# A nanobody meets a Caldisphaera metallopeptidase

The starting design is a 121-residue nanobody that rests its three CDR loops against helices and loops of a metallopeptidase from Caldisphaera sp.

Target sequence: MIKYQKDIKLENLVRCVILSLNMDYIKQDNVFIIRSFNTKTKAVARIYSIPSAIRYVMKIEPIYVIEIISEKFDKLTYDEKVKVIIHELLHIPIGFTGGLRPHGDKVNERIVNKLFKKINLENCIY

Starting nanobody: QVQLVESGGGSVQAGGSLRLSCAASGVSLSDNRMGWFRQAPGKQREFVAAINWIIDEDYYADSVKGRFTITRDNAKNTMYLQMDSLKPEDTAVYYCNARIFISMNNVRNYWGQGTQVTVSS

The two are predicted to dock like this:
Amino acid sequence: MIKYQKDIKLENLVRCVILSLNMDYIKQDNVFIIRSFNTKTKAVARIYSIPSAIRYVMKIEPIYVIEIISEKFDKLTYDEKVKVIIHELLHIPIGFTGGLRPHGDKVNERIVNKLFKKINLENCIY
Amino acid sequence: QVQLVESGGGSVQAGGSLRLSCAASGVSLSDNRMGWFRQAPGKQREFVAAINWIIDEDYYADSVKGRFTITRDNAKNTMYLQMDSLKPEDTAVYYCNARIFISMNNVRNYWGQGTQVTVSS
């Protein structure tokens, strides 16, 4: 059975990455970070949003959930963990609209590696 | 010491154009997020436009999108705001801002002195 759990240290790392990349368009109170256990997936992380039709009916703001697949993520080096986090954050569009940017020219390994080189890891303790 | 100096404000009739400049010292444009904010009399300071060199993105408030363009000259360490199709509601003091990440609990914002933009109908 899949188990979900909050992790304050992981949450702090994600928020530190947001700040260090100056992603001030991200409404951090509307981004939730959770761990999962016992998942059968090749993914290391996933990001979820709420479809716009549902948000309209329910009168809710855009939100995002970043799921960290614990069994895959915990095997990574610190640098690899930061790159996973950058990747998921890149799916959040400018304007914080509740959509997701697809993989492509704005969400890919090349961009993740470029941003990783710019980030100061000494300021993001996990 | 970080210093930001705005210039280029003035009075213009509706439909006109102005170009604001923000000269920076003590901070490099290429290492930070730089932006423009404005404050009309009796209102809170509001976001106008930003350019984030780290993620290579520029973004605008909805009220100015399509009319304002943010640009830079790295050699002069200067950011610009080209304001076209100006409206009376654009009347405000415009501030240059630098947002600098120091640590998780220490994000600093630096502000210039402001430059007045007045748009008459």
């Amino acid at each position: 059975m899949i188990k979900y759990q909050k992790d304050i240290k992981l949450e702090n790392l994600v928020r530190c990455v947001i700040l260090s990349l100056n992603m001030d368009y991200i409404k951090q109170d509307n981004v939730f970070i959770i761990r999962s256990f016992n998942t059968k997936t090749k993914a290391v992380a996933r990001i979820y949003s709420i479809p716009s039709a549902i948000r309209y009916v329910m009168k809710i703001e855009p939100i995002y959930v970043i799921e960290i697949i614990s069994e895959k993520f915990d095997k990574l080096t610190y640098d690899e963990k930061v790159k996973v986090i950058i990747h998921e954050l890149l799916h959040i569009p400018i304007g914080f609209t509740g959509g997701l940017r697809p993989h492509g020219d704005k969400v890919n390994e090349r961009i993740v590696n470029k941003l990783f080189k710019k980030i100061n890891l000494e300021n993001c303790i996990y | 010491q970080v210093q930001l100096v705005e210039s280029g404000g003035g009075s213009v009739q509706a439909g006109g154009s102005l170009r604001l400049s923000c000269a920076a010292s003590g901070v490099s444009l290429s290492d930070n997020r730089m932006g423009w904010f404005r404050q009309a009399p009796g209102k809170q300071r509001e976001f106008v436009a930003a350019i984030n060199w780290i993620i290579d993105e520029d973004y605008y408030a909805d009220s100015v999108k399509g009319r304002f363009t943010i640009t830079r000259d790295n050699a002069k360490n200067t950011m610009y705001l080209q304001m076209d199709s100006l409206k009376p509601e654009d009347t405000a003091v415009y501030y240059c801002n630098a947002r600098i990440f120091i640590s998780m609990n220490n994000v600093r914002n630096y502000w210039g002195q402001g430059t007045q933009v007045t748009v008459s109908s």

Residues are numbered sequentially along each chain, without an antibody numbering scheme. In the middle of the interface, the binder's R33, N52 and R99 make polar contacts around the target's N22 and D24. CDR2 covers the target's L21, M23, Y25, I94 and L115, while CDR3 lies along the helix carrying C16 and L19. The structures, and every verdict on whether a mutation helps, hurts or leaves binding alone, come from computation rather than measurement.

## The Y25 patch and the polar center

The first variant is Y59→H + F101→G. Binder Y59 hydrogen-bonds to the target's D24 and leans on Y25 and I94, while F101 covers L19, S20 and N123. The variant ranks far lower than the start, with no reliable placement on the target. Both mutations remove hydrophobic surface, and either could be responsible.

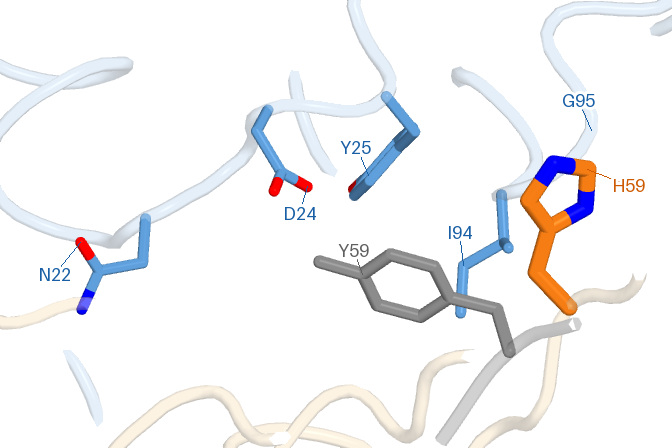
Y59→H near the target's N22, D24, Y25, I94 and G95, with the old side chain gray, the new one orange and target residues blue. Only one of the repeated predictions is pictured each time, with dashes for its possible hydrogen bonds; the text follows the consensus of the predictions, so the two can differ.

Y59→E changes that same tyrosine alone. Predicted affinity drops sharply, and no convincing complex forms. Glutamate probably suits this spot poorly because it takes a ring away from the target's Y25 and I94 and puts negative charge near D24.

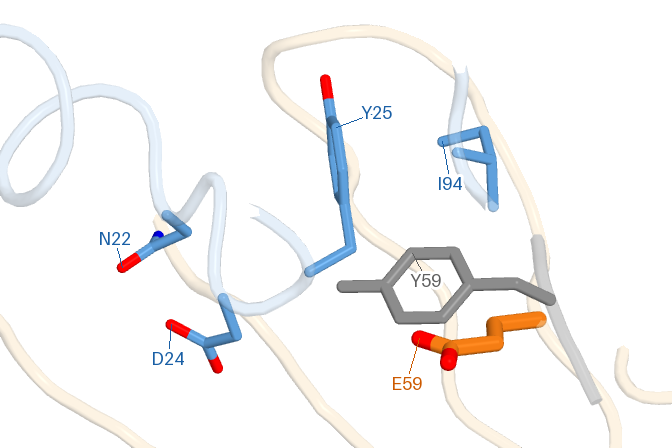
Y59→E with the target's N22, D24, Y25 and I94.

R33→H + R99→Y replaces the arginine that forms a salt bridge with the target's D24 and the one that hydrogen-bonds to N22. This is computed to be very unfavorable, and the binding position becomes uncertain. Neither ring is likely to reproduce arginine's reach and steady positive charge.

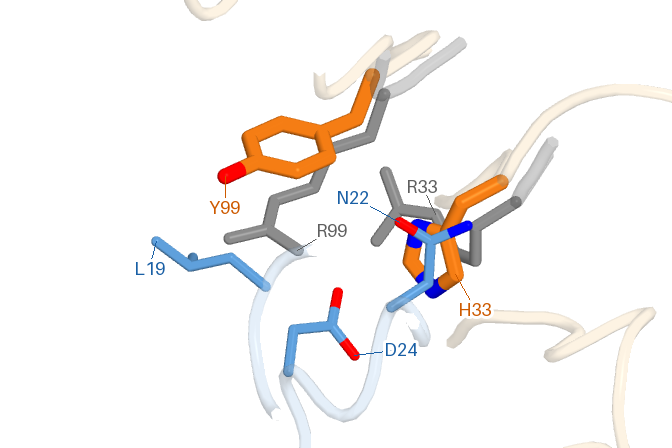
R33→H + R99→Y with the target's L19, N22 and D24.

## CDR2 beside L21 and I94

I54→L + Y59→W pairs the tyrosine position with I54, which touches the target's L21 and K118 and makes a backbone hydrogen bond to the latter. The modelled interaction gets stronger, making this the best design so far. L54 and W59 keep the same nonpolar contacts, although the bond to D24 disappears, as do the backbone bonds from binder positions 53 and 54 to K118. A better hydrophobic fit may outweigh those losses, but the credit cannot be divided.

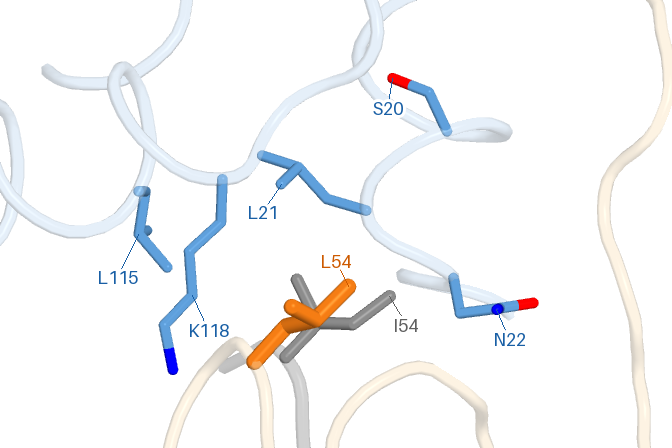
I54→L with the target's S20, L21, N22, L115 and K118.

L54→M + W59→I revisits both positions, with leucine against the target's L21 and K118 and tryptophan against Y25 and I94. The result ranks far lower and has no dependable binding mode. Both replacements are hydrophobic, which suggests that shape matters in at least one of these places.

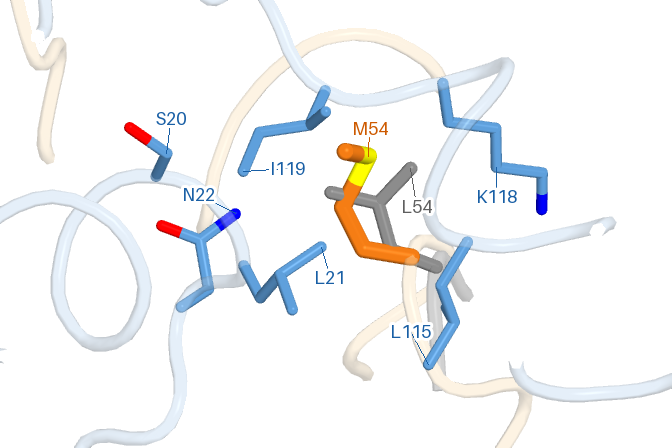
L54→M with the target's S20, L21, N22, L115, K118 and I119.

## CDR3 along the L19 helix

In R99→I + M104→V, the arginine has been bonding to the target's N22 and touching D24, and the methionine lying against R15 and C16. Predicted affinity falls steeply, leaving the pose unresolved. Isoleucine cannot hydrogen-bond through its side chain and valine has less reach than methionine, so both are plausible causes.

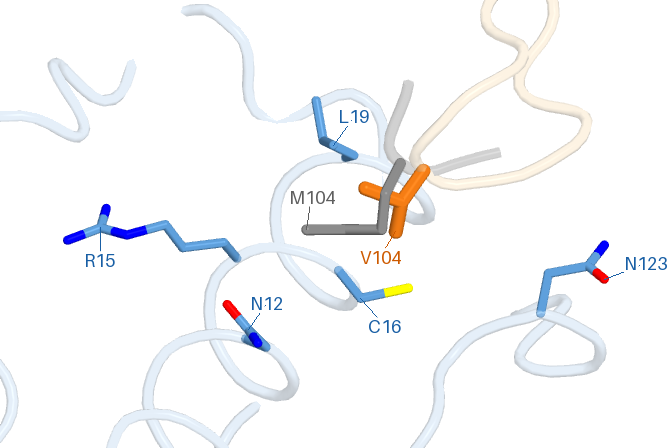
M104→V with the target's N12, R15, C16, L19 and N123.

F101→V alone shrinks a side chain now resting on the target's L19 and S20. It is computed to be favorable and is carried forward. V101 keeps the L19 contact and binder V107 joins it there, while binder I102 loses its backbone bond to N123. The smaller residue may let the loop settle more comfortably on the helix.

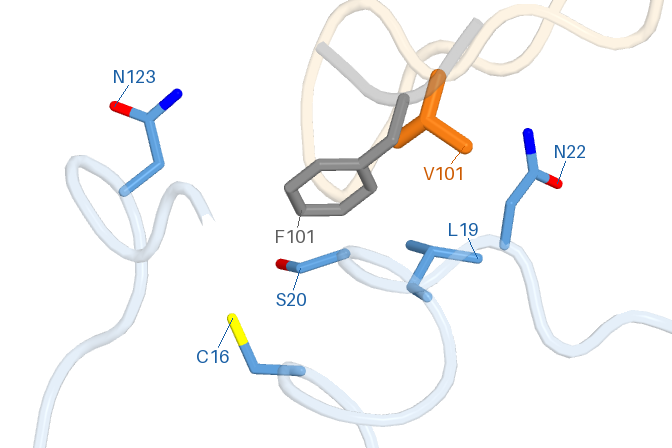
F101→V with the target's C16, L19, S20, N22 and N123.

R99→Y + V101→A trims that valine beside L19 and replaces the arginine at the target's N22 and D24. The modelled interaction gets much weaker. Y99 touches both residues but makes no hydrogen bond to N22, and although A101 still reaches L19, V107 does not. New backbone bonds from binder D31 to N22 and L54 to K118 apparently cannot compensate.

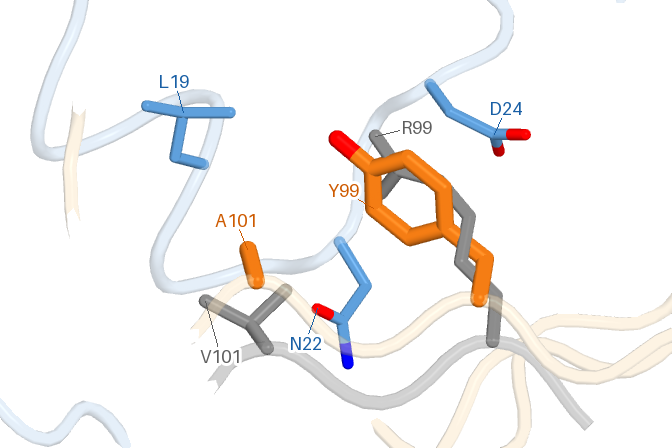
R99→Y + V101→A with the target's L19, N22 and D24.

## Around N22 and M23

N52→W + R99→Y makes the same arginine mutation and replaces an asparagine that hydrogen-bonds to the backbone of the target's L21 and N22. This variant ranks far lower, without a credible docked structure. Tryptophan may crowd the backbone, but every variant containing Y99 has fared badly, so its own effect is unclear.

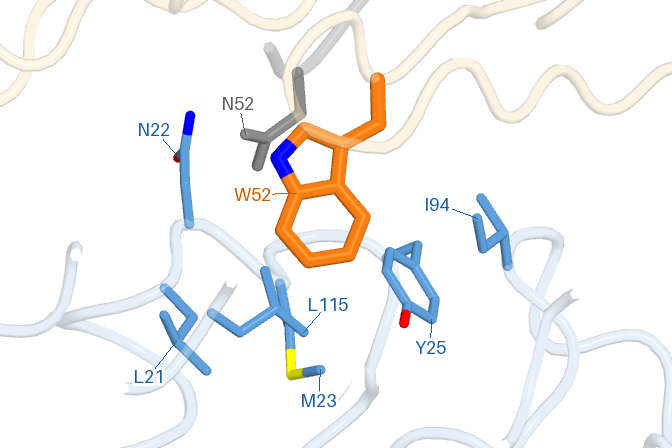
N52→W with the target's L21, N22, M23, Y25, I94 and L115.

S28→T + I55→L combines a CDR1 serine that has no lasting target contact with an isoleucine nestled among the target's M23, Y25 and L115. Predicted affinity increases, and both mutations stay. T28 remains off the target and L55 keeps the same neighbors. Elsewhere, binder D31 gains a salt bridge to K118, L54 gains contact with L115 and a backbone bond to K114, and V101 leaves L19. A small shift in seating may explain the gain, though neither mutation is isolated.

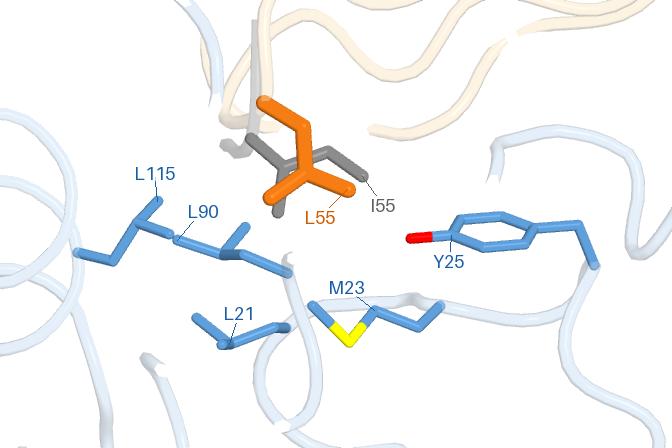
I55→L with the target's L21, M23, Y25, L90 and L115.

## The rim and the CDR2 surface

W53→L + N105→L alters two peripheral residues: W53 now has no persistent partner, and N105 only grazes the target's N123. The variant ranks higher and becomes the best design so far. Neither leucine makes steady contact. V101 returns to L19, while backbone bonds from binder L54 to K114 and D56 to K106 vanish. These contacts do not explain the improvement.

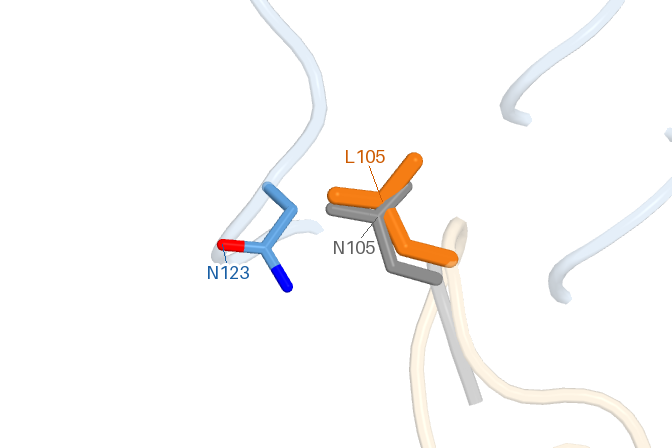
N105→L with the target's N123.

E57→L + W59→E moves a negative charge along CDR2. E57 forms a salt bridge with the target's R101 and touches I94 and K106, while W59 covers Y25, I94 and G95. The change is computed to be strongly unfavorable, and no trustworthy pose emerges. It removes a well-matched charge and again puts glutamate at 59, both likely costs.

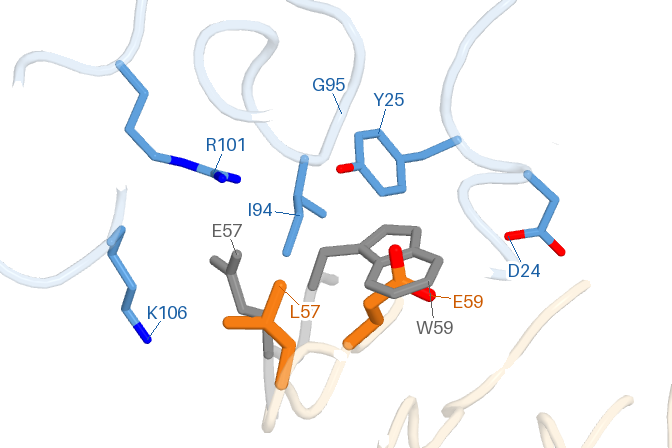
E57→L + W59→E with the target's D24, Y25, I94, G95, R101 and K106.

L55→P + D58→H changes the leucine among the target's M23, Y25 and L115, plus an aspartate that merely brushes I94. The modelled interaction weakens greatly. H58 stays marginal, but P55 has no stable contact, and binder L54 leaves L21 and K118 as L53 moves onto L115 and K118. Proline's constrained backbone probably reshapes the loop.

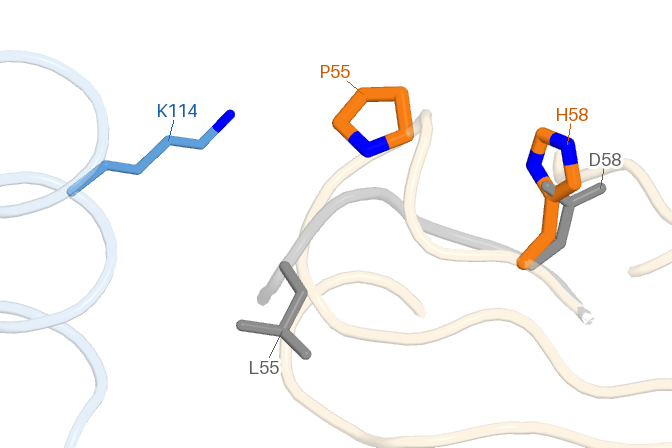
L55→P + D58→H with the target's K114, showing the old binder laid onto the new pose.

## The C16 end of the site

V101→F + M104→V acts on a valine touching the target's L19 and N22 and a methionine spanning C16, L19 and N123. Predicted affinity decreases. F101 reaches L19, S20 and N120, while V104 meets C16, N123 and C124 but misses L19. Binder V107 loses L19 too, mirroring its gain when the phenylalanine was removed. Poorer coverage of that leucine is a plausible cause.

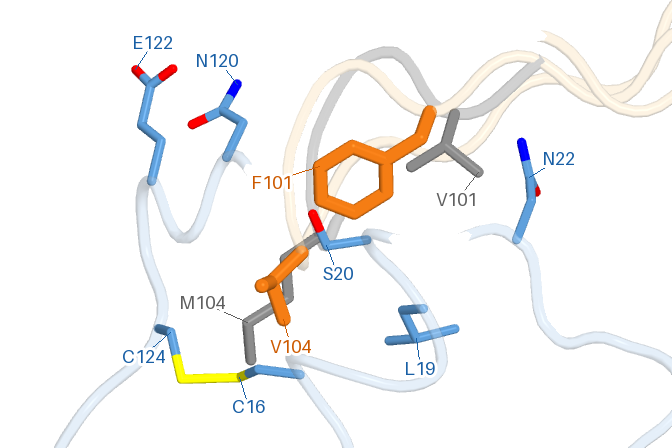
V101→F + M104→V with the target's C16, L19, S20, N22, N120, E122 and C124.

L55→I + M104→P replaces the same methionine and restores isoleucine beside the target's M23, Y25 and L115. It ranks much lower. I55 retains those partners, but P104 shifts to C16, L121 and C124. Neither it nor V107 reaches L19, and binder D31 loses its salt bridge to K118. Proline may distort CDR3, though it is not tested alone.

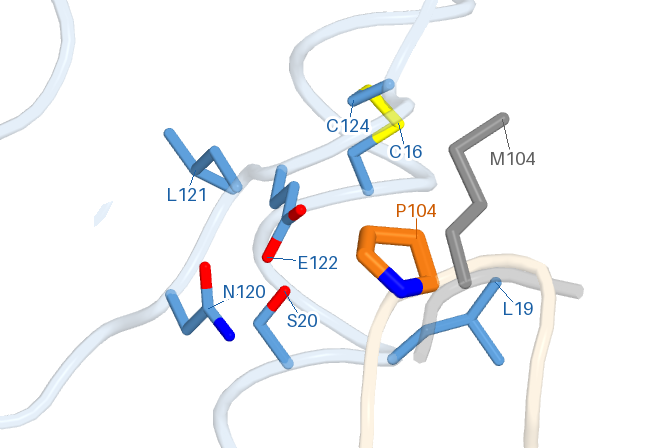
M104→P with the target's C16, L19, S20, N120, L121, E122 and C124.

## D24 and its neighbors

R33→N + R99→K offers polar substitutes for the arginines that engage the target's N22 and D24. Predicted affinity decreases substantially. N33 trades the D24 salt bridge for a hydrogen bond, and K99 touches D24 without bonding to N22. The D31 bridge to K118 also goes. Arginine's long, multiply bonding side chain seems important in at least one position.

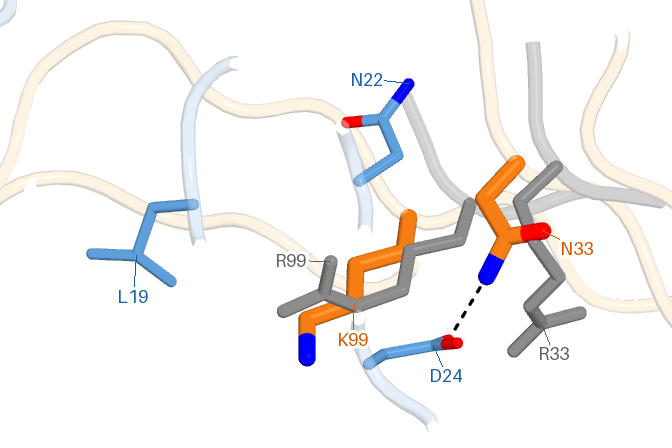
R33→N + R99→K with the target's L19, N22 and D24.

L55→I + D58→G again swaps the leucine at the target's M23, Y25 and L115, this time with the aspartate that skims I94. The modelled interaction is essentially unchanged, so the best design so far stands. I55 keeps the same partners and G58 remains peripheral. Unless the effects cancel, position 55 accepts either isomer, and 58 can do without its side chain.

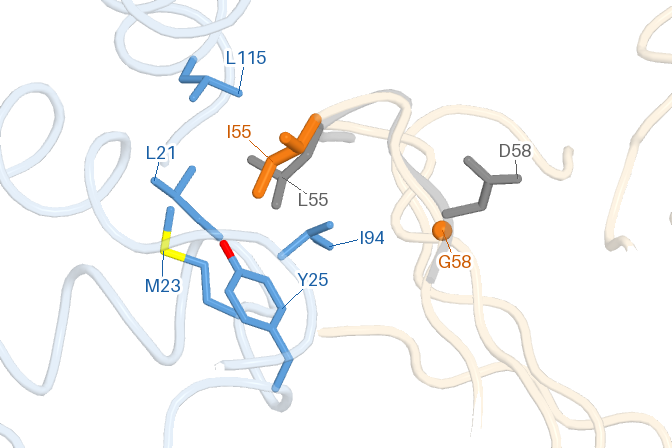
L55→I + D58→G with the target's L21, M23, Y25, I94 and L115.

L55→I + W59→Y repeats that swap and returns tyrosine to the position covering the target's Y25, I94 and G95. The pair is computed to be highly unfavorable. I55 adds L21 to its contacts and Y59 regains the hydrogen bond to D24, but the G95 contact is lost, along with binder D31's bridge to K118 and L54's contact with L115. Since I55 was tolerated alongside G58, losing tryptophan is the likelier cause.

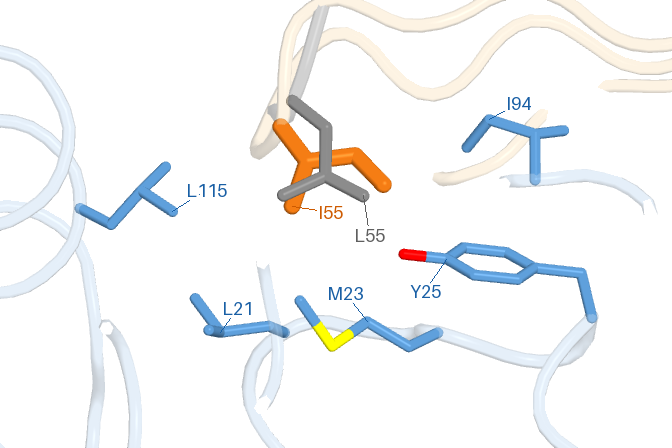
L55→I with the target's L21, M23, Y25, I94 and L115.

## What this target wants

The best design overall carries S28→T + W53→L + I54→L + I55→L + Y59→W + F101→V + N105→L. It ranks far higher than the start, and its interface is predicted with confidence.

Final nanobody: QVQLVESGGGSVQAGGSLRLSCAASGVTLSDNRMGWFRQAPGKQREFVAAINLLLDEDWYADSVKGRFTITRDNAKNTMYLQMDSLKPEDTAVYYCNARIVISMLNVRNYWGQGTQVTVSS

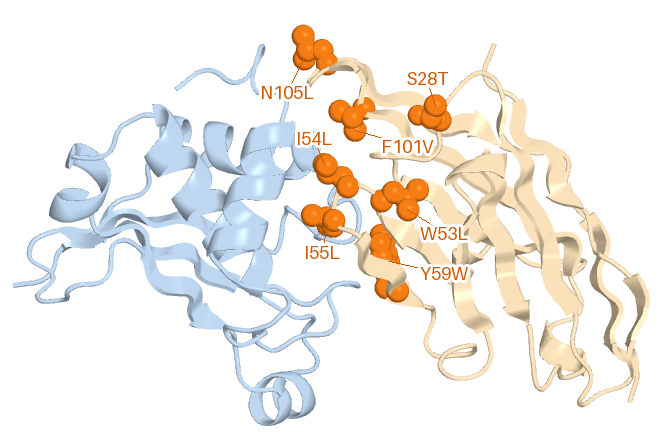
The whole final complex, with the target pale blue, the binder pale orange and side chains that differ from the start as orange spheres.

The predictions favor a polar center with hydrophobic flanks. Binder R33 and R99 supply charge and hydrogen bonds at the target's D24 and N22, with N52 bonding to the nearby backbone. Farther out, binder D31 and E57 pair with the target's K118 and R101. None of these binder residues was changed alone, so their individual importance is inferred.

In CDR2, the favored side chains are leucine at 54 against the target's L21 and L115, leucine or isoleucine at 55 among M23, Y25 and L115, and tryptophan at 59 over Y25 and I94. In CDR3, a compact valine at 101 and a long methionine at 104 share the target's L19 with V107.

The models argue against glutamate at 59, phenylalanine at 101 and combinations that replace the central arginines or put proline at 55 or 104. They also caution against chasing hydrogen bonds at the edges, where well-fitting nonpolar side chains appear to matter more.